# Nanobody variants against human RPUSD3

The target is human mitochondrial mRNA pseudouridine synthase RPUSD3: LGVRPVPEDAGFGTEARHQRQPRGSCQRSGPLGDQPFAGLLPKNLSREELVDALRAAVVDRKGPLVTLNKPQGLPVTGKPGELTLFSVLPELSQSLGLREQELQVVRASGKESSGLVLLSSCPQTASRLQKYFTHARRAQRPTATYCAVTDGIPAASEGKIQAALKLEHIDGVNLTVPVKAPSRKDILEGVKKTLSHFRVVATGSGCALVQLQPLTVFSSQLQVHMVLQLCPVLGDHMYSARVGTVLGQRFLLPAENNKPQRQVLDEALLRRLHLTPSQAAQLPLHLHLHRLLLPGTRARDTPVELLAPLPPYFSRTLQCLGLRLQ

The starting nanobody, numbered sequentially rather than by an antibody scheme: EVQLVESGGGLVKPGGSLRLSCAASGMTFSRYAAAWFRQAPGKEREFVSAISVNGDTDYARSVKGRFTISRDNAKNSLYLQMNSLRAEDTAVYYCAAENGLEEFYEAHVYTYWGQGTLVTVSS

Folding the sequences together gives this model.
């Protein structure tokens, strides 16, 4: 009896579910100048407002699993007293009718990205999924697919990005720094080899829509991987300054000498996006955890696919640039 | 060779205190986030507490206010001070470490684990 398997080794998925983009040219949404990017969390959000936003961000509930589409900029964990996803889980659980059941974070996109967060009210289900993700990582089998808009078009339409990365603590901020040709001593001192797969889905206006699949876990690895391709993620205000341009040619600048600064976009791109330079300095990171593969209910079942819709600002950018998720 | 070795477990009465230690070797410990997990008999492993490379800490709700995680990078050691112990704290406690993490509570992201030390809270 033939159940046609999902081609898990391909890893990128074949289509965007329930997400359709209008055809034609970019259209503005909302009043000009007052709401530069729809869908972002307000600054100085109250605890109650955060719980309301997260309840509205639920995209799926199946058995003990609750799936959120996390807004960009919301940390999952943080310092005591800081508003984070983790800090409001009891209120969220109560708001969802789970009462005293403790929601556990099974998988989440990071602070700067948006997209899928997988929660479980059942410890056994959480444990099974943790084991599944561990096995997948050890087998170098991707389970997560991010969508990104990049400033620049990668030279290859698909490939692998390998980089040795370390964390450097500079001025109270942890920065991810690539290490060329790491020694055994470097590895012992915390340098970690990282790997991601990428595929260019569409290009336009000097930009690309790229699917990224991390096969390793490291802070900011996808942002730095794209910087190493000279194609920083749009809205990357941490690492984009490491790409310099001279006479139209891009090159890498030393990470040690190029601290975070607001991304600078050329005038043609600003015009295509209908943004002032002031607005571009506030661009949200265009990195979205769009797809997550889960095991089926039984070991022989086909994998289950979770999808998180692109945020409104992400969809607006695609529309402005003539990019389509295919 | 990276190794994590827990110690300090034992039998203690409810309301008592115990301090767990984890000795790290074969790594530059100051570059790693570290965490404590526990597993009670017949239960799944659960997050207890974590400490980042910067010293930022997180705690499971069930232990917050009673347990304190700390680290001594000069001694390559991680500690868990457990106060006001309860019967439900009875478990094998595991030390874990990993570099490059942003989020610390997910067990599947940790590569390095100790063998565990048993804590029994009983009258």
């Amino acid at each position: 009896l033939g159940v046609r398997p999902v081609p898990e080794d391909a890893g990128f998925g074949t289509e965007a579910r329930h997400q359709r983009q209008p055809r034609g040219s970019c259209q503005r949404s909302g009043p000009l100048g007052d709401q530069p990017f729809a869908g972002l969390l307000p600054k100085n959000l109250s605890r109650e407002e955060l719980v309301d936003a997260l309840r509205a961000a639920v995209v799926d509930r199946k058995g003990p699993l609750v799936t959120l589409n996390k807004p960009q900029g919301l940390p999952v964990t943080g310092k005591p007293g800081e508003l984070t996803l983790f800090s409001v889980l009891p209120e969220l659980s109560q708001s969802l009718g789970l009462r005293e059941q403790e929601l556990q974070v099974v998988r989440a996109s990071g602070k700067e990205s948006s997209g899928l967060v997988l929660l479980s009210s059942c410890p056994q289900t959480a444990s099974r999924l943790q084991k599944y993700f561990t096995h997948a990582r050890r087998a170098q089998r991707p389970t997560a697919t991010y969508c990104a808009v990049t400033d620049g078009i990668p030279a290859a339409s698909e490939g692998k990005i390998q980089a040795a990365l370390k964390l450097e603590h500079i001025d109270g901020v942890n920065l991810t720094v690539p290490v060329k040709a790491p020694s055994r001593k470097d590895i012992l001192e915390g340098v970690k080899k990282t790997l991601s797969h990428f595929r260019v889905v569409a290009t336009g206006s000097g930009c690309a829509l790229v699917q990224l699949q991390p096969l390793t876990v490291f802070s900011s690895q996808l942002q730095v991987h794209m910087v190493l391709q000279l194609c920083p993620v749009l809205g990357d205000h941490m690492y984009s300054a490491r790409v310099g341009t001279v006479l139209g040619q891009r090159f890498l600048l030393p990470a040690e000498n190029n601290k975070p600064q607001r991304q600078v976009l050329d005038e043609a791109l600003l015009r295509r996006l209908h943004l002032t330079p002031s607005q571009a300095a506030q661009l949200p990171l265009h990195l979205h955890l769009h797809r997550l593969l889960l095991p089926g209910t039984r070991a022989r079942d086909t994998p289950v696919e979770l999808l998180a819709p692109l945020p409104p600002y992400f969809s607006r950018t695609l529309q402005c640039l003539g990019l389509r998720l295919q | 060779e990276v190794q994590l070795v827990e110690s300090g477990g034992g039998l203690v009465k409810p309301g008592g205190s115990l301090r767990l230690s984890c000795a790290a070797s074969g790594m530059t410990f100051s570059r790693y986030a570290a965490a404590w997990f526990r597993q009670a008999p017949g239960k799944e492993r659960e997050f207890v507490s974590a400490i980042s490379v910067n010293g930022d800490t997180d705690y499971a709700r069930s232990v917050k206010g009673r347990f304190t995680i700390s680290r001594d990078n000069a001694k390559n050691s991680l500690y868990l001070q457990m106060n006001s112990l309860r019967a439900e704290d009875t478990a094998v406690y595991y030390c874990a470490a990993e570099n490059g993490l942003e989020e610390f509570y997910e067990a599947h992201v940790y590569t390095y684990w100790g063998q565990g030390t048993l804590v029994t809270v009983s009258s």

All structures and outcomes here are computed predictions, and none has been measured in the lab.

## 1. T57→N

The predicted verdict on T57→N is neutral. This CDR2 position only grazes the target's G78 and P80, whether it holds threonine or asparagine, which may be why exchanging these small polar residues matters so little. The starting design remains the running best.

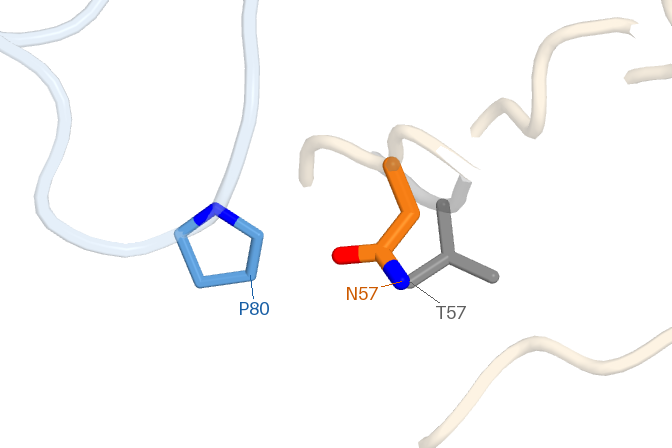
T57→N beside target P80, with the old side chain in gray, the new one in orange and the target in blue. Each close-up shows one of several predicted models, with close polar atoms joined by dashes; the text goes by what most predictions agree on, which may be fewer bonds.

## 2. R31→W/V109→D

Carrying R31→W/V109→D, the binder is expected to attach far less firmly. In the running best, R31 in CDR1 rests on target E189 and hydrogen-bonds to its backbone, while V109 in CDR3 sits against target V217. The variant has no reliable modelled pose, so we cannot inspect its contacts or tell which replacement does the damage. Neither is kept.

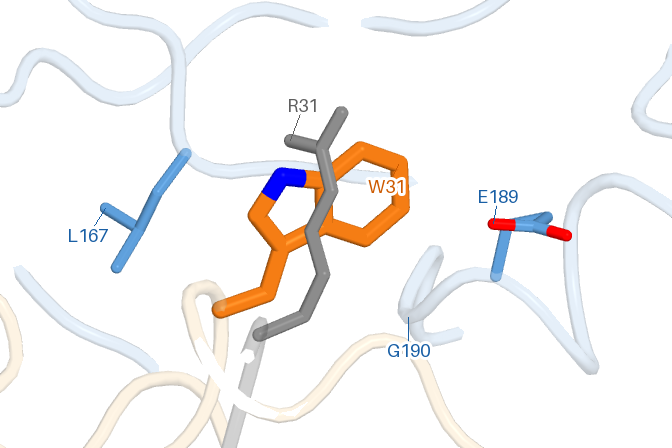
R31→W with target L167, E189 and G190.

## 3. V53→W/V109→E

The V53→W/V109→E variant is predicted to associate with the target more readily than the running best. In CDR2, valine hardly reaches target N174, whereas the broad tryptophan ring lies across target L167, E168, H169 and N174. In CDR3, position 109 trades its nonpolar contact with target V217 for a hydrogen bond to target T134 and a salt bridge with target R137.

Other contacts shift too: binder R31 gains a salt bridge with target E168 and loses its hydrogen bond to target E189. Fuller coverage of the target's strand and charge pairing with its helix could both help, but their contributions cannot be separated. This becomes the running best.

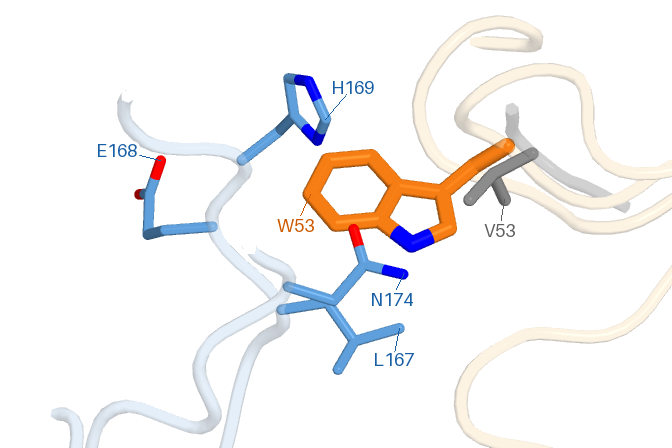
V53→W with target L167, E168, H169 and N174.

## 4. N54→Y/H108→Y

For N54→Y/H108→Y, the computed verdict is a large loss. Beforehand, N54 in CDR2 hydrogen-bonds to target N174, and H108 in CDR3 nestles against Q130, K131 and T134 on a target helix. Tyrosine may be too bulky at one or both sites, though without a dependable structure that is a guess. The pair is dropped.

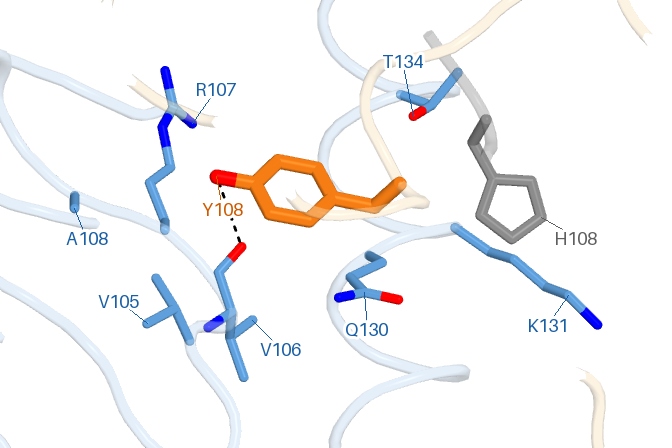
H108→Y with target V105, V106, R107, A108, Q130, K131 and T134.

## 5. M27→W

With M27→W, the binder is predicted to hold the target much less firmly. The CDR1 methionine only brushes target L188, and the variant cannot be placed with confidence, so the contacts do not explain the drop. Perhaps the large ring disturbs the shape of the loop itself. Methionine stays.

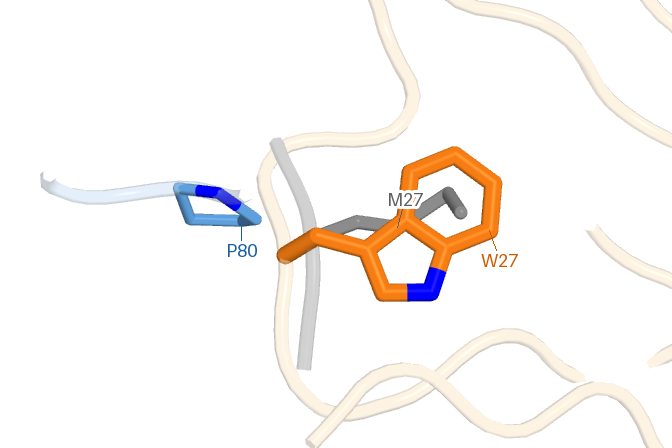
M27→W with target P80, the previous binder overlaid on the new pose.

## 6. E98→M

The E98→M variant is modelled as associating far less readily than the running best. E98 in CDR3 forms a salt bridge with target K192. Methionine has a similar reach but no charge to offer the lysine. Losing that pairing is a likely cause, although the variant gives no trustworthy pose to check. E98 is retained.

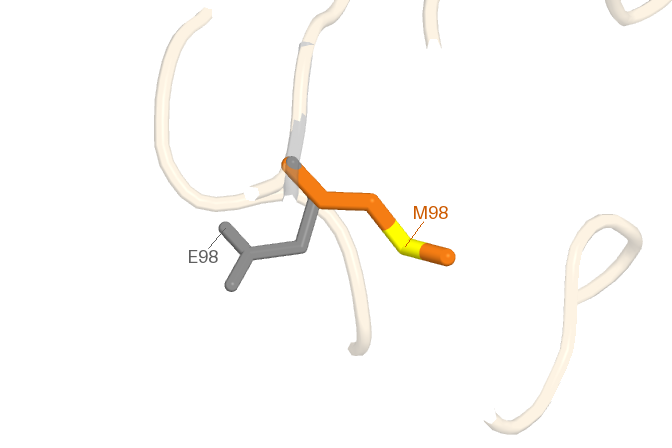
E98→M, with the previous binder overlaid on the new pose and no target residue near enough to draw.

## 7. E103→Q

E103→Q comes out as a large predicted loss. The CDR3 glutamate leans on target V76 and hydrogen-bonds to target T77. Glutamine has nearly the same shape and can also form hydrogen bonds, yet no convincing complex emerges. The old contacts do not account for so large an effect. The running best is unchanged.

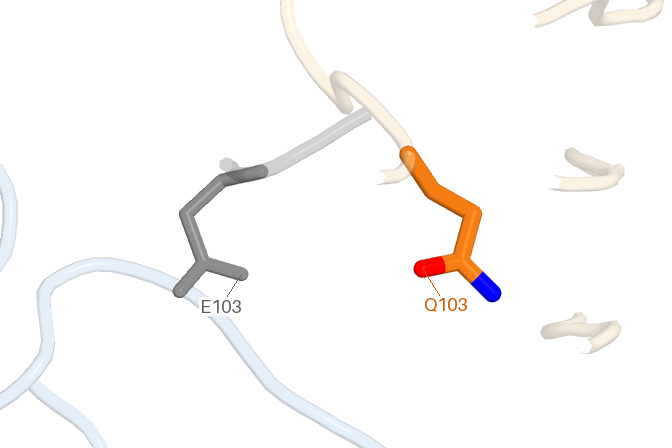
E103→Q, with the previous binder superimposed on the new pose and no target residue in drawing range.

## 8. N54→T/T111→D

Carrying N54→T/T111→D, the binder is expected to attach more firmly. Position 54 in CDR2 exchanges a hydrogen bond to target N174 for packing against target H169. In CDR3, T111 has no lasting contact with the target, but aspartate there forms salt bridges with target R137 and R138.

The backbone of binder H108 also gains hydrogen bonds to target T134 and R137, while CDR1 gives up some contacts, including the salt bridge to target E168. An acid beside neighboring arginines is an appealing explanation, but neither replacement is tested alone. Both join the running best.

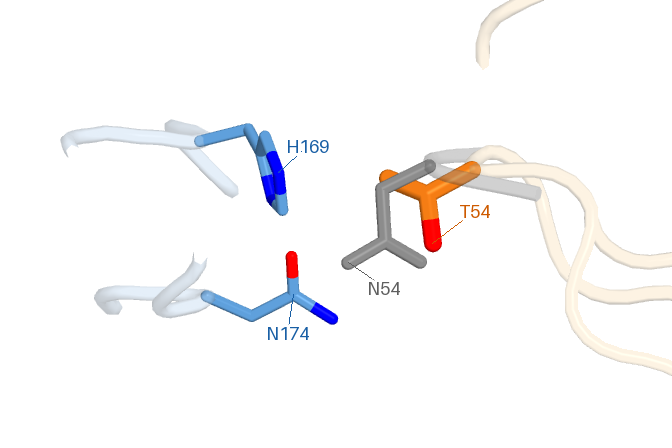
N54→T with target H169 and N174.

## 9. Y105→H/D111→T

The Y105→H/D111→T variant is predicted to associate much less readily than the running best. Y105 in CDR3 lies against the target's hydrophobic F86 and V105, which may suit a smaller, more polar histidine poorly. Returning binder position 111 to threonine also removes the charge that pairs with target R137 and R138. Either change could hurt, and the new pose is too uncertain to say more. Y105 and D111 stay.

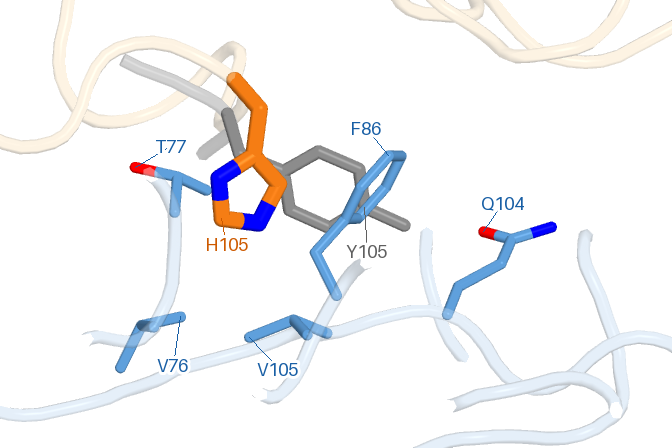
Y105→H with target V76, T77, F86, Q104 and V105.

## 10. Y59→I

The computed verdict on Y59→I is neutral. Tyrosine and isoleucine alike only skim target F86 from this CDR2 position, suggesting that the ring adds little to the interface. Elsewhere, binder D58 gains a hydrogen bond to target T77, while binder N99 loses some contact with target G190 and K192. The replacement is not carried forward.

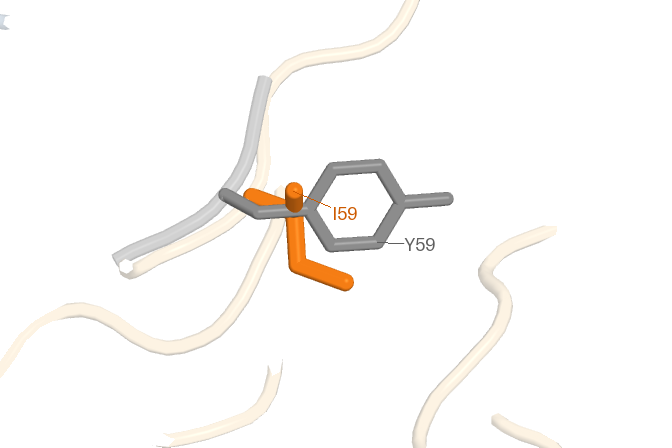
Y59→I, with no target residue close enough to draw.

## 11. N99→L/E102→D

With N99→L/E102→D, both in CDR3, the binder is predicted to attach far more firmly. N99 touches target G190 and makes hydrogen bonds with it and with target K192. Leucine instead packs against both residues, plausibly taking advantage of the exposed backbone at glycine and the nonpolar stem of lysine.

At position 102, the shorter aspartate gives up a hydrogen bond to the backbone of target K111 and makes one to target S219, which the glutamate already rested against. The loop may fit more snugly as a result, though the credit cannot be divided. This is the new running best.

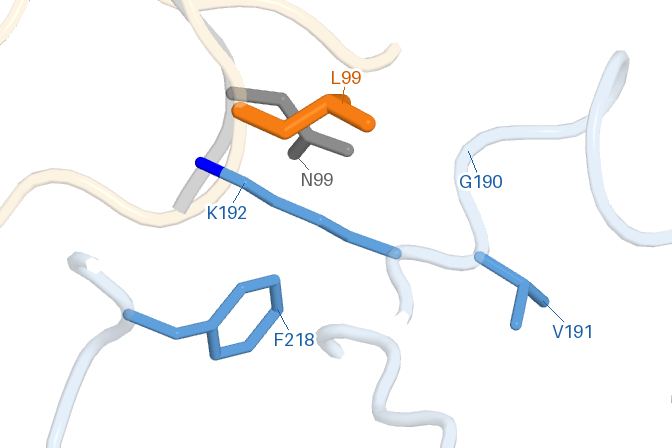
N99→L with target G190, V191, K192 and F218.

## 12. E103→S

The E103→S variant is expected to associate about as readily as the running best. Serine still touches target V76 but lets go of target T77. Binder D58 picks up a hydrogen bond to that threonine, and binder D56 meets target K79, which may compensate. In this background, position 103 apparently needs no negative charge, despite the earlier glutamine result. The running best keeps E103.

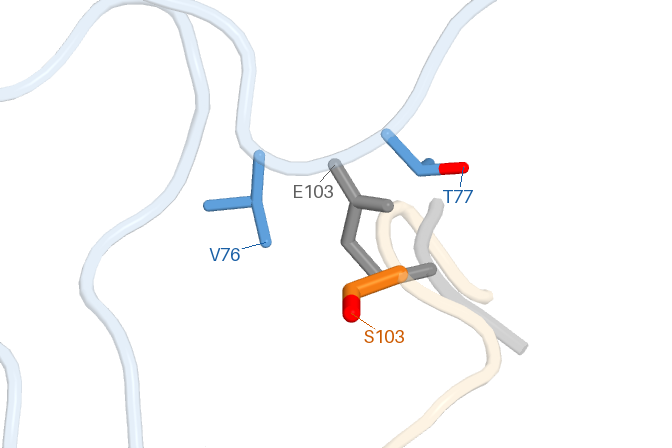
E103→S with target V76 and T77.

## 13. E103→H

E103→H earns a neutral predicted verdict. Histidine keeps the contact with target V76, loses target T77, and reaches target A108 and S109, hydrogen-bonding to their backbones. Meanwhile, binder Y105 loses its packing against target V76 and V105, so gains and losses may cancel. Why glutamine fares so poorly in the earlier background remains unexplained. E103 again stays.

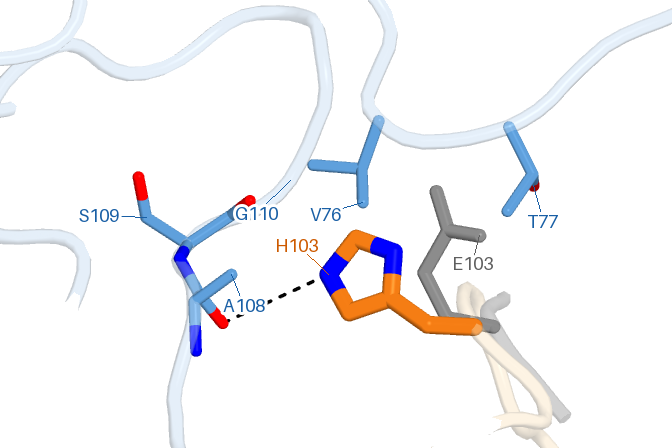
E103→H with target V76, T77, A108, S109 and G110.

## 14. E106→D

Carrying E106→D, the binder is modelled as attaching more firmly. The CDR3 glutamate makes only glancing contact with target V105 through A108 and Q130, whereas aspartate settles against target Q130. Binder H108 gains packing on target K131, and framework R61 gains a hydrogen bond to the backbone of target F86, though binder R31, E103 and Y105 shed some contact.

Because this is a lone replacement that preserves charge, the benefit probably comes from the fit of the shorter side chain. It enters the running best.

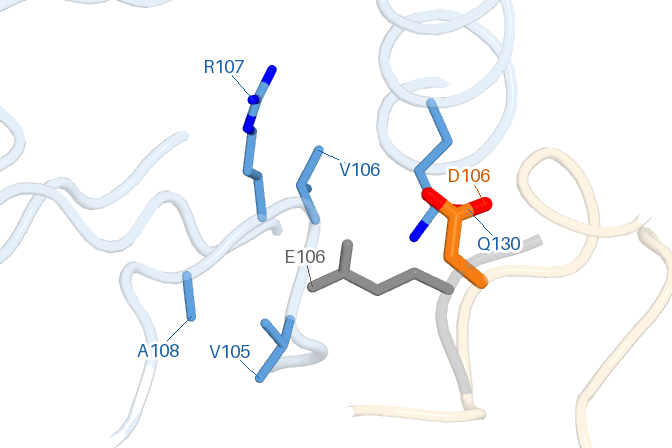
E106→D with target V105, V106, R107, A108 and Q130.

## 15. G100→W/D106→H

The G100→W/D106→H variant is predicted to associate far less readily than the running best. G100 in CDR3 forms a backbone-to-backbone hydrogen bond with target S219, a close approach that may leave no room for tryptophan. Histidine also replaces the short acid that sits against target Q130. With no credible pose for the pair, neither can be singled out, and both are dropped.

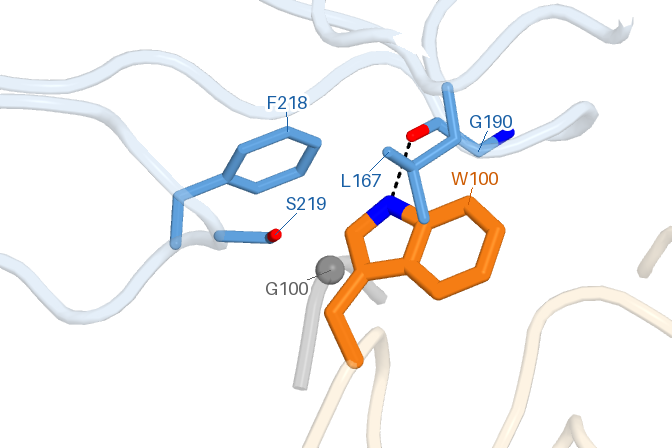
G100→W with target L167, G190, F218 and S219.

## The overall best design

Design 14 is the overall best, and it is predicted to bind far better than the start. It carries V53→W/N54→T/N99→L/E102→D/E106→D/V109→E/T111→D.

Its sequence: EVQLVESGGGLVKPGGSLRLSCAASGMTFSRYAAAWFRQAPGKEREFVSAISWTGDTDYARSVKGRFTISRDNAKNSLYLQMNSLRAEDTAVYYCAAELGLDEFYDAHEYDYWGQGTLVTVSS

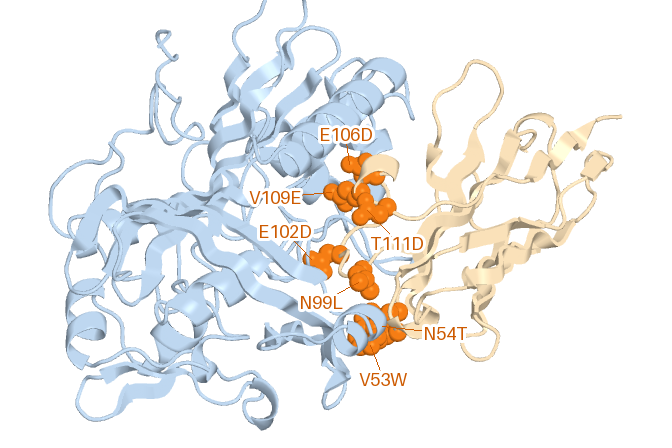
The whole final complex, with the target in pale blue, the binder in pale orange and the side chains that differ from the start as orange spheres.

## What RPUSD3 wants from a binder

The predictions favor an interface carried mainly by CDR3. At the start of that loop, they favor an acid at 98 for target K192, leucine at 99 against target G190 and K192, and glycine at 100 with aspartate at 102 to meet target S219. Further along, tyrosine at 105 covers target F86 and V105.

Facing the target's helix, the preferred set is a short acid at 106, histidine at 108, and acids at 109 and 111. Individual pairings shift: in the final model, binder D111 keeps its salt bridge to target R138, while binder E109 rests on target V217. Outside CDR3, the favored design has a broad aromatic at 53 and threonine at 54 against the target's L167 to H169 strand, with support from CDR1 and from framework E44, R61 and K64. Of the retained replacements, only E106→D is tested alone.

The predictions argue against methionine in place of the acid at 98 and against tryptophan at 27. Position 103 tolerates serine and histidine, but glutamine does badly in an earlier background. Large aromatics at 31, 54, 100 and 108, and histidine at 105 or 106, also call for caution, though each appears only as half of a losing pair. The replacements tried at the lightly engaged positions 57 and 59 make little predicted difference.